Designing a minibinder for a Chloroflexota helix-turn-helix regulator

The target is a helix-turn-helix transcriptional regulator from a Chloroflexota bacterium, possibly just one domain of the full protein.

Target sequence: MAGMSGRRRPLTARLEPHAVWERLNRLNMTQNELARLAGISSGYLSQLMTDRRRPGPETRRRLLEVLAAGFDDLFVLEAACEP

The starting binder, a 94-residue minibinder: SSPEEAVEEALQELIEEFYEYAEYLREMLKKGFVTKGEFEYLIELFEDLVAEPTSENFDEFYEYYDQYMQDPGNEASRRLTRALRRLRRALRAQ

Backbone model:
Amino acid sequence: MAGMSGRRRPLTARLEPHAVWERLNRLNMTQNELARLAGISSGYLSQLMTDRRRPGPETRRRLLEVLAAGFDDLFVLEAACEP
Amino acid sequence: SSPEEAVEEALQELIEEFYEYAEYLREMLKKGFVTKGEFEYLIELFEDLVAEPTSENFDEFYEYYDQYMQDPGNEASRRLTRALRRLRRALRAQ
């Protein structure tokens, strides 16, 4: 343990790309249009889709709103990468 | 105007901005957009950083915040990120 005995990294919300693509297709929407409507950059959305970053709470909310989805439709709670 | 004073000043600004972001996160926790675990872990890392503002504690907080808790479209998050960069700069000047 890195000096914090008993402390564990929490599960975080990973964006599930297959769920996103399914909804984009259903809505006849592109990934770039999703980014614009969610108020995030295309580059940031690409990072979320490839698990290079995970979304913060406001981004989670915006994606759910734009895609008309529930939390469990778009996100998987998953361990953060170890340092 | 010493390196220690620069760190202290940056830390005071950071505390104020973190308080604002933490209020925002509490609202998001109530709405289900962040988990209790995510919120509490961020608080714990922040408390460690404030108690001992070393580069090691800064990096631990910043890596978690930037990777998993940052919200680029949120004003409080942007201000917190700016305050973090100020503290990082002050720590590097030591």

The site on the target is rich in arginine. It includes an N-terminal stretch from Met4 to Thr12, the loop from Arg52 to Gly56, and the helix beginning at Pro57. All structures and outcomes described here are computed, and none has been measured. Each mutant is made from the running best, initially the starting binder, and compared with it. Edits always refer to binder residues.

How would binding shift with Lys30Glu, Gln67Glu and Gly73Asn? Result: It would probably not shift, so the edits are dropped. Binder position 30 has no lasting target contact either way. Glu67 keeps the main-chain hydrogen bond with target Arg54 but loses the bond to Arg52's backbone. Asn73 hydrogen-bonds to target Thr59 and rests against Arg62, which glycine only grazes. Gains and losses may cancel.

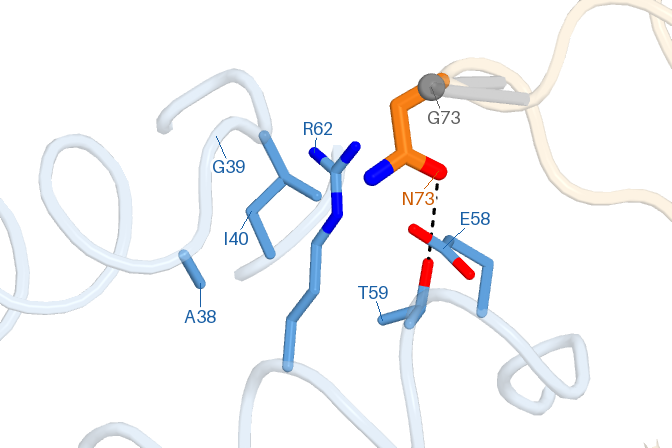
Gly73Asn near target Thr59 and Arg62, with the old side chain gray, the new one orange and target residues blue. These views use one predicted model apiece and draw its polar contacts as dashes; the text follows the consensus of the predictions, so the two can differ.

What is the expected effect of Asp48Glu? Result: It is expected to have essentially none, and is not kept. In the binder's second helix, Asp48 forms a salt bridge with target Arg7, while the longer glutamate finds no steady partner. That bridge therefore seems to contribute little.

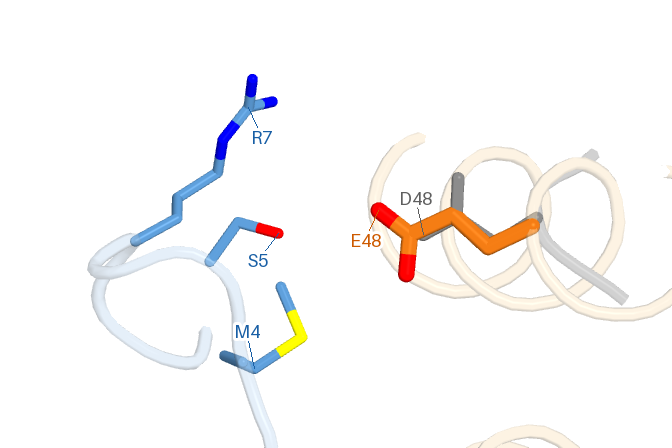
Asp48Glu with target Met4, Ser5 and Arg7.

Should we expect Glu38Ser to leave binding intact, or change it? Result: Change it, much for the worse, in the prediction. Glu38, also in the binder's second helix, lies against target Pro10 and Thr12 and forms a salt bridge with Arg60. With serine, no reliable complex is modelled. Serine has neither the reach nor the charge to replace these interactions, which plausibly explains the loss. Glu38 stays.

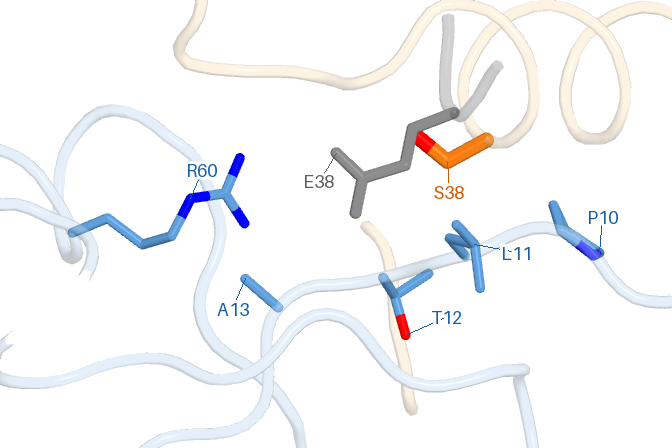
Glu38Ser with target Pro10, Thr12 and Arg60.

What do Glu38Gln, Asp48Tyr and Asp71Glu do to the strength of the complex? Result: They are predicted to weaken it greatly, and are discarded. The binder has no dependable placement. The edits remove the charges facing target Arg60 and Arg7 and lengthen Asp71, a binder loop residue that hydrogen-bonds to the backbone of target Glu58 and Thr59 and to Thr59's side chain. The previous mutant makes position 38 a suspect, but no edit is isolated here.

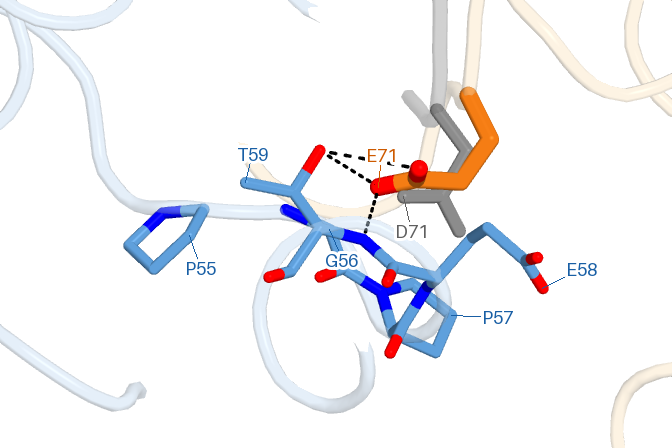
Asp71Glu beside target Gly56, Pro57, Glu58 and Thr59.

Is it true that Tyr41Lys, Leu45Val and Asp71Gln would leave binding unaffected? Result: No, predicted binding would drop sharply, and the running best stands. The binding arrangement becomes uncertain. In the running best, Tyr41 stretches from the second helix along target Arg7 to Pro10, and Leu45 touches target Met4. Lysine puts a positive charge near those arginines, while Gln71 removes a negative one from the start of the target's helix. Any of the edits could contribute.

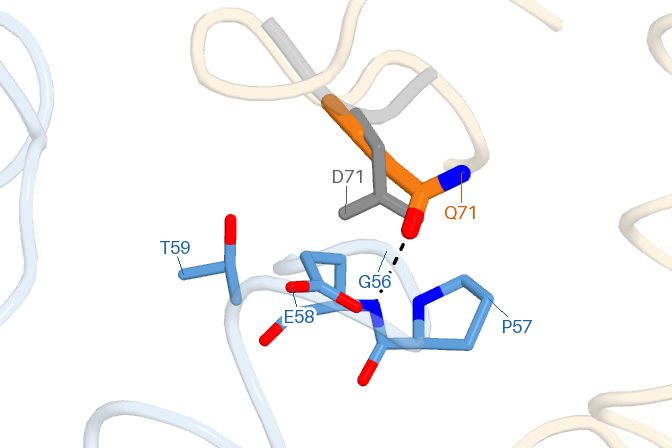
Asp71Gln beside target Gly56 through Thr59.

Up, down or flat: binding after Val34Lys, Tyr68Val and Gly73Ala? Result: Down, as modelled, so none is retained. Tyr68, in the binder's third helix, contacts target Thr12, Arg54 and Ala80 and hydrogen-bonds to the backbone of Cys81; valine reaches only Thr12. Lys34 trades target Pro57 for Phe71 and a salt bridge with Asp72, and Ala73 meets target Glu58 and Arg62. Binder Phe33 also loses its hold on target Arg60 and Leu64. The new contacts apparently fail to cover the losses.

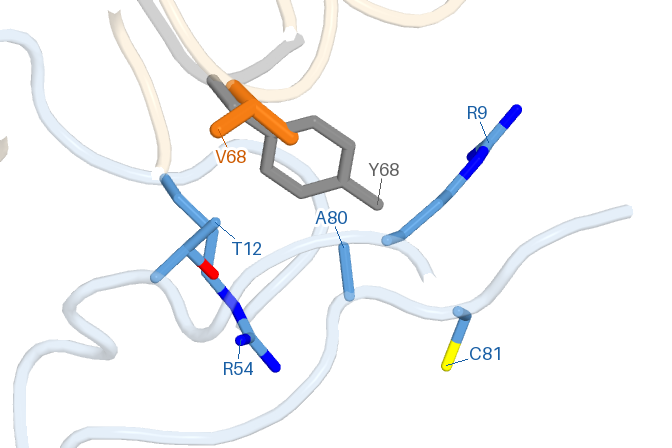
Tyr68Val with target Thr12, Arg54, Ala80 and Cys81.

How would binding shift if the binder took on Glu63Leu? Result: It would probably stay about the same, and the edit is left behind. This third-helix position exchanges a salt bridge with target Arg9 for nonpolar contact with Pro83. Either the bridge matters little or the new contact makes up for it.

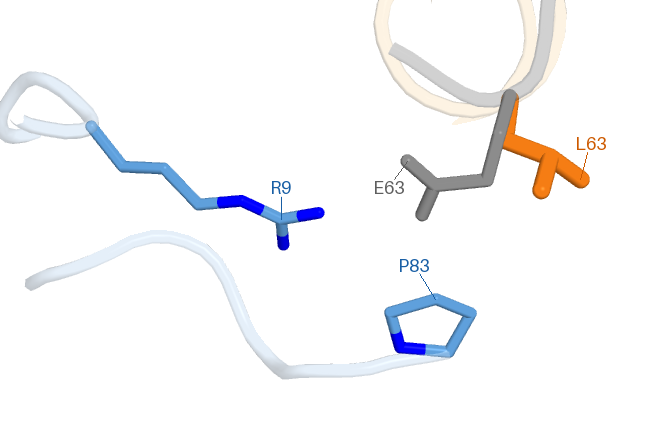
Glu63Leu with target Arg9 and Pro83.

What is the expected effect of Met28Leu, Glu44Asn and Asp48Asn? Result: Binding is expected to be little changed, so the running best remains. Leu28, in the first helix, still covers target Pro57 but touches Glu58 in place of Arg61. Asn44 stays against target Arg7, although the salt bridges to it from binder positions 44 and 48 vanish. Binder Met69 and Asn74 pick up target Pro57 and Glu58, respectively. Charge pairing with Arg7 again looks dispensable, though these gains may mask a cost.

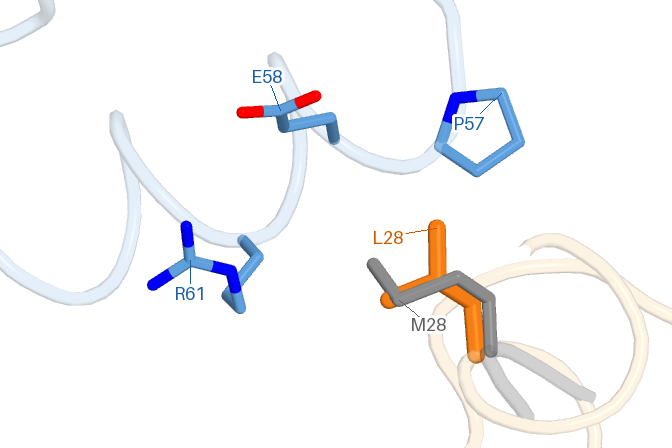
Met28Leu with target Pro57, Glu58 and Arg61.

Should we expect Glu38Lys to preserve binding, or change it? Result: The prediction is a large change for the worse, and the edit is rejected. No credible docking emerges. Lysine is long enough to replace glutamate, but would present a positive charge to target Arg60. Together with the serine mutant, this suggests that the position needs negative charge.

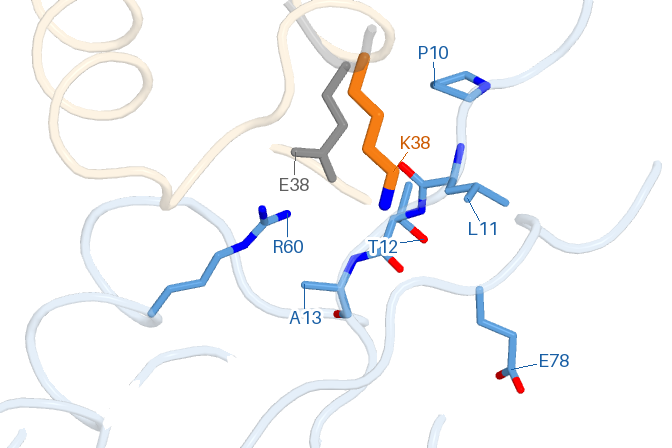
Glu38Lys, laid onto the earlier design's pose, near target Pro10, Thr12 and Arg60.

What does Tyr64Phe do to the strength of the complex? Result: It strengthens it greatly in the prediction, and this mutant becomes the running best. Tyr64, in the binder's third helix, rests on target Pro10; phenylalanine keeps that contact and adds Thr12. The tyrosine hydroxyl has no hydrogen bond to the target, so removing it may let the ring settle in without burying an unpaired polar group.

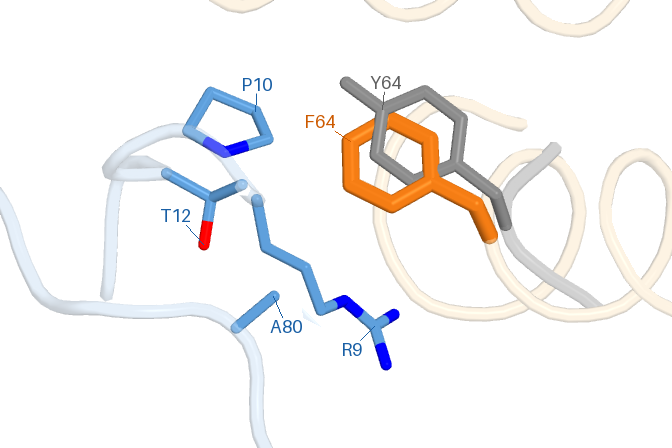
Tyr64Phe with target Arg9, Pro10, Thr12 and Ala80.

Is it true that Glu60Leu, Phe64Ile and Gly73Phe would leave binding unaffected? Result: No, computed binding would fall steeply, and the edits are dropped. Ile64 gives up target Pro10 and Thr12 and only brushes Arg9 and Ala80. Leu60 gains target Met4, while Phe73 swaps a backbone hydrogen bond to target Arg62 for contact with Ile40 and Tyr44. Binder Gln70 loses its bond to that tyrosine. Losing the flat ring at position 64 is a plausible cause, but the bulk added at 73 could also matter.

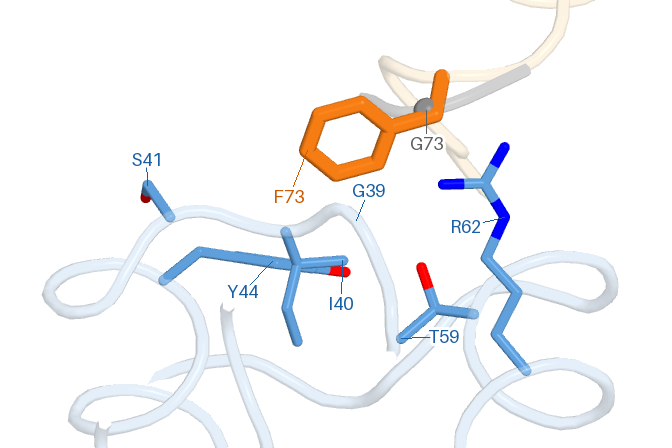
Gly73Phe with target Ile40, Tyr44 and Arg62.

Up, down or flat: binding after Tyr24Trp, Glu38Thr and Pro72Trp? Result: Far down, by prediction, and the set is discarded. The model cannot place the binder with any certainty. In the running best, Tyr24 hydrogen-bonds to the backbone of target Glu58, and Pro72 leans on target Tyr44. Threonine at 38 cannot form the salt bridge with target Arg60, which might alone explain the drop, so this mutant says little about either tryptophan.

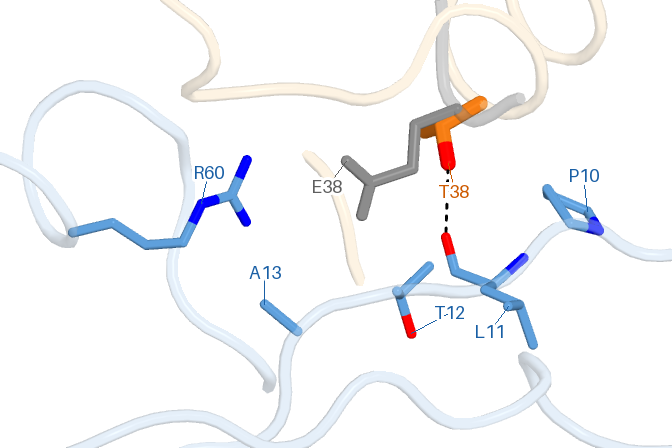
Glu38Thr with target Pro10, Thr12 and Arg60.

How would binding shift with Phe33Gly, Tyr41Ala and Gln70Gly? Result: It would likely weaken a great deal, so nothing carries forward. In the loop after the binder's first helix, Gly33 retains the backbone hydrogen bond to target Arg60 but has no ring to cover Pro57, Arg61 and Leu64. Ala41 touches target Met4 and Pro10, leaving Arg7 to Arg9 behind. Gly70 loses hydrogen bonds to target Tyr44 and Arg53, and binder Phe64 slips off target Thr12. Scattered new contacts near the target's N-terminus apparently cannot replace so much lost surface.

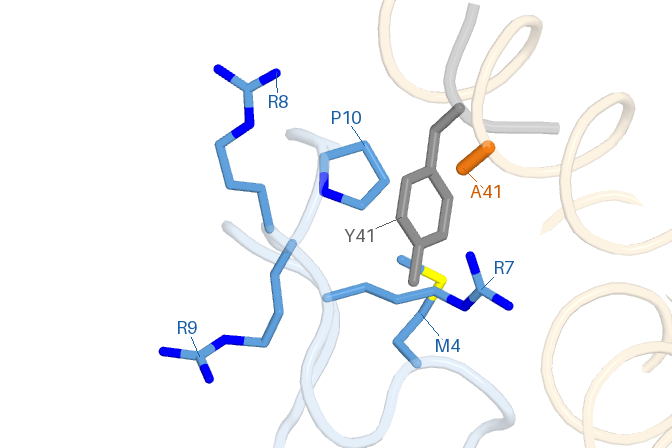
Tyr41Ala with target Met4 and Arg7 through Pro10.

What is the expected effect of Glu38Asn, Glu44Ser and Tyr68Leu? Result: They are expected to diminish binding severely, and are not kept. No trustworthy bound structure results. Binder Glu44 only skims target Arg7 in the running best, so it seems the least likely cause. Asn38 lacks the charge for target Arg60, and Leu68 lacks the hydroxyl to reach the backbone of target Cys81; their effects cannot be separated.

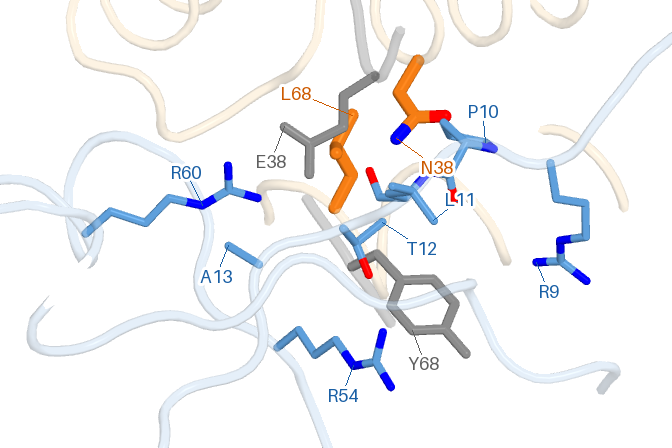
Tyr68Leu and Glu38Asn, laid onto the earlier design's pose, near target Pro10, Thr12, Arg54 and Arg60.

Should we expect Glu63Asp, Gln70Ala and Gly73Asp to leave binding intact, or change it? Result: Change it, for the better, as computed, and all three join Phe64 in the running best. Asp63 loosens contact with target Pro83. Ala70 keeps the backbone hydrogen bond to target Tyr44 but loses the bond to Arg53. Asp73 gives up glycine's backbone bond to target Arg62 and sits lightly against that residue and Gly39 to Ser41. Binder Asp71 gains a hydrogen bond to target Gly56's backbone. Extra negative charge may suit this basic surface, but the contacts do not clearly explain the gain or credit any one edit.

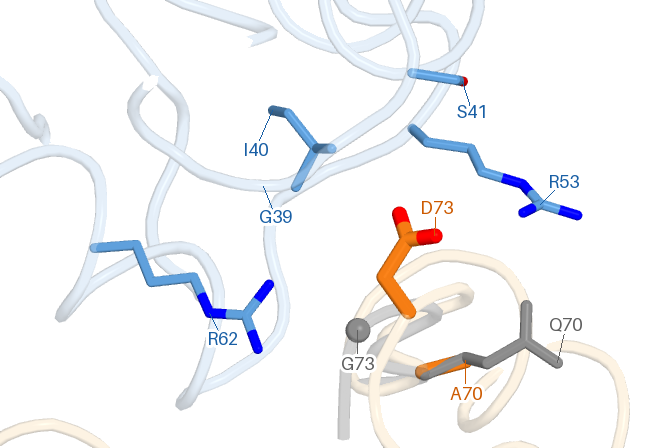
Gln70Ala and Gly73Asp with target Gly39, Ile40, Ser41, Arg53 and Arg62.

What do Leu45Trp, Asp71Ile and Asn74Arg do to the strength of the complex? Result: They weaken it in the model, and are dropped. Trp45 gains contact with target Ser5 and Arg7, but Arg74 leaves target Glu58. Ile71 touches target Pro57 and forfeits aspartate's hydrogen bonds to Gly56, Glu58 and Thr59. Binder Asp73 gains a salt bridge with target Arg62, while Asp66 loses its bridge with target Arg53. Aspartate is well suited to capping the exposed backbone NH groups where a helix begins, so losing Asp71 may be the main cost.

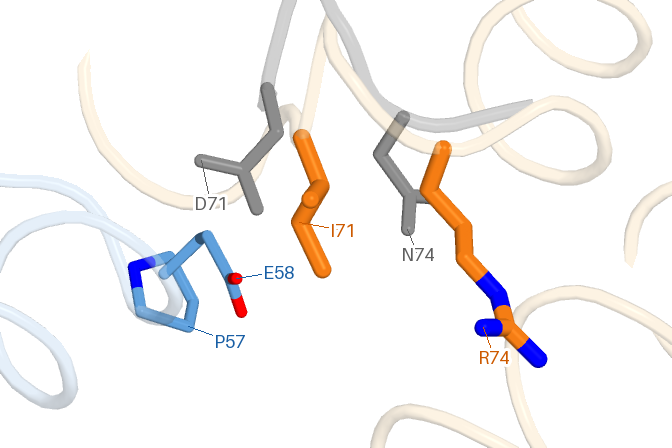
Asp71Ile and Asn74Arg by target Pro57 and Glu58, with the old binder laid onto the new pose.

Is it true that Asp66Ser, Asp71Ser and Pro72Ala would leave binding unaffected? Result: No, predicted binding would drop, and the running best is unchanged. Ser66 loses the salt bridge with target Arg53, and Ala72 loses target Tyr44. Ser71 touches target Glu58 but, although polar, reproduces none of aspartate's hydrogen bonds. Binder Asp73 again pairs with target Arg62 without rescuing the design. The pattern fits a role for Asp71, though all three edits remove interactions.

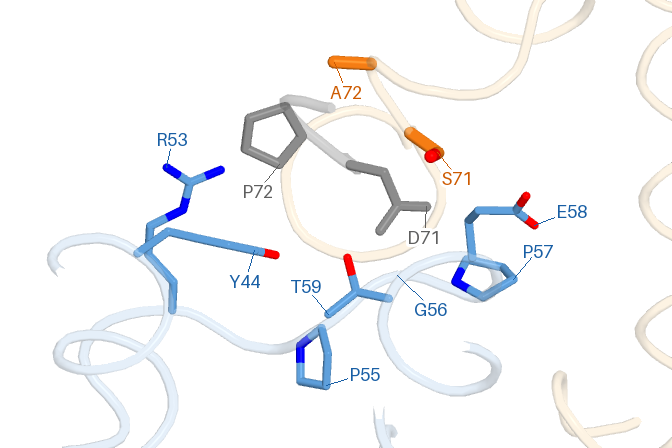
Asp71Ser and Pro72Ala with target Tyr44 and Gly56 through Thr59.

Up, down or flat: binding after Tyr41Ser? Result: Down, in the prediction, so Tyr41 stays. Tyrosine lies along target Arg7 to Pro10 and here also hydrogen-bonds to Arg9, whereas serine reaches only Pro10. Binder Met28 also loses target Arg61. This single edit suggests that the broad ring matters, consistent with the lysine and alanine mutants.

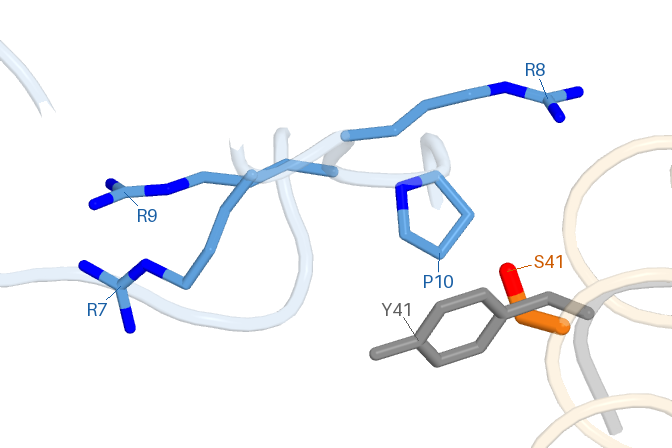
Tyr41Ser with target Arg7, Arg8, Arg9 and Pro10.

How would binding shift if the binder took on Tyr24Trp alone? Result: It would probably strengthen, and the mutant becomes the running best. This first-helix position gives up a hydrogen bond to target Glu58's backbone and instead lays its larger ring against Pro57 and Glu58. Binder Thr35, Asp71 and Asp73 gain contact with target Leu77, Pro57 and Ile40, respectively, though Asp71 loses its bond to Gly56. The broader packing seems to outweigh the lost bonds. The earlier poor result with this edit therefore probably comes from its companions, Glu38Thr and Pro72Trp.

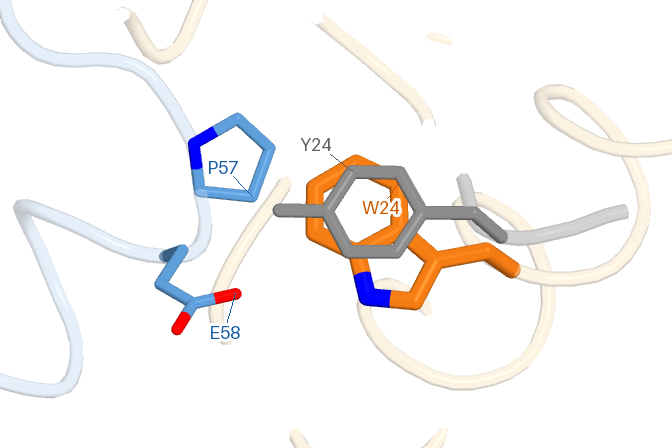
Tyr24Trp with target Pro57 and Glu58.

The overall best carries Tyr24Trp, Glu63Asp, Tyr64Phe, Gln70Ala and Gly73Asp. It is predicted to bind far better than the starting design, with a confidently modelled interface.

Final sequence: SSPEEAVEEALQELIEEFYEYAEWLREMLKKGFVTKGEFEYLIELFEDLVAEPTSENFDEFYDFYDQYMADPDNEASRRLTRALRRLRRALRAQ

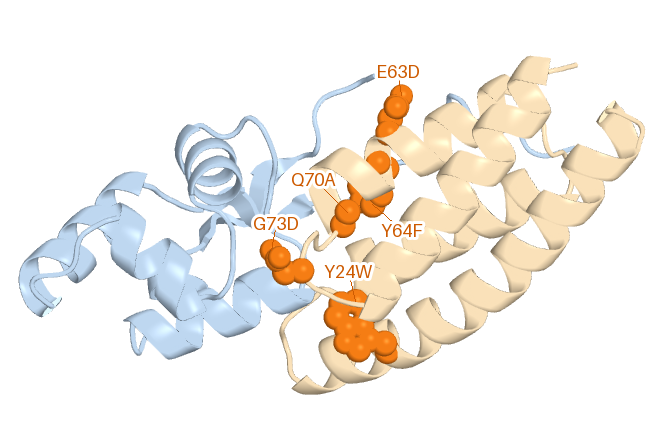
The whole final complex, with the target pale blue, the binder pale orange and side chains that differ from the start as orange spheres.

For this target, the predictions favor aromatic packing around well-placed acidic side chains. The clearest single-edit evidence supports binder Glu38 opposite target Arg60, a hydroxyl-free Phe64 on target Pro10 and Thr12, a broad Tyr41 along target Arg7 to Pro10, and Trp24 over target Pro57 and Glu58. Combined edits also point, less firmly, to binder Asp71 capping the target helix at Glu58 and Thr59, Phe33 covering target Pro57, Arg61 and Leu64, and Tyr68 reaching from target Thr12 to Cys81. Binder Asp63, Ala70 and Asp73 are favored as a group.

The predictions argue against neutralizing or reversing the charge at binder position 38, shrinking the interface aromatics, and replacing Asp71, even with glutamate. Salt bridges from binder positions 44, 48 and 63 to target Arg7 and Arg9 appear much more negotiable, so a charge pair's value seems to depend on where it sits.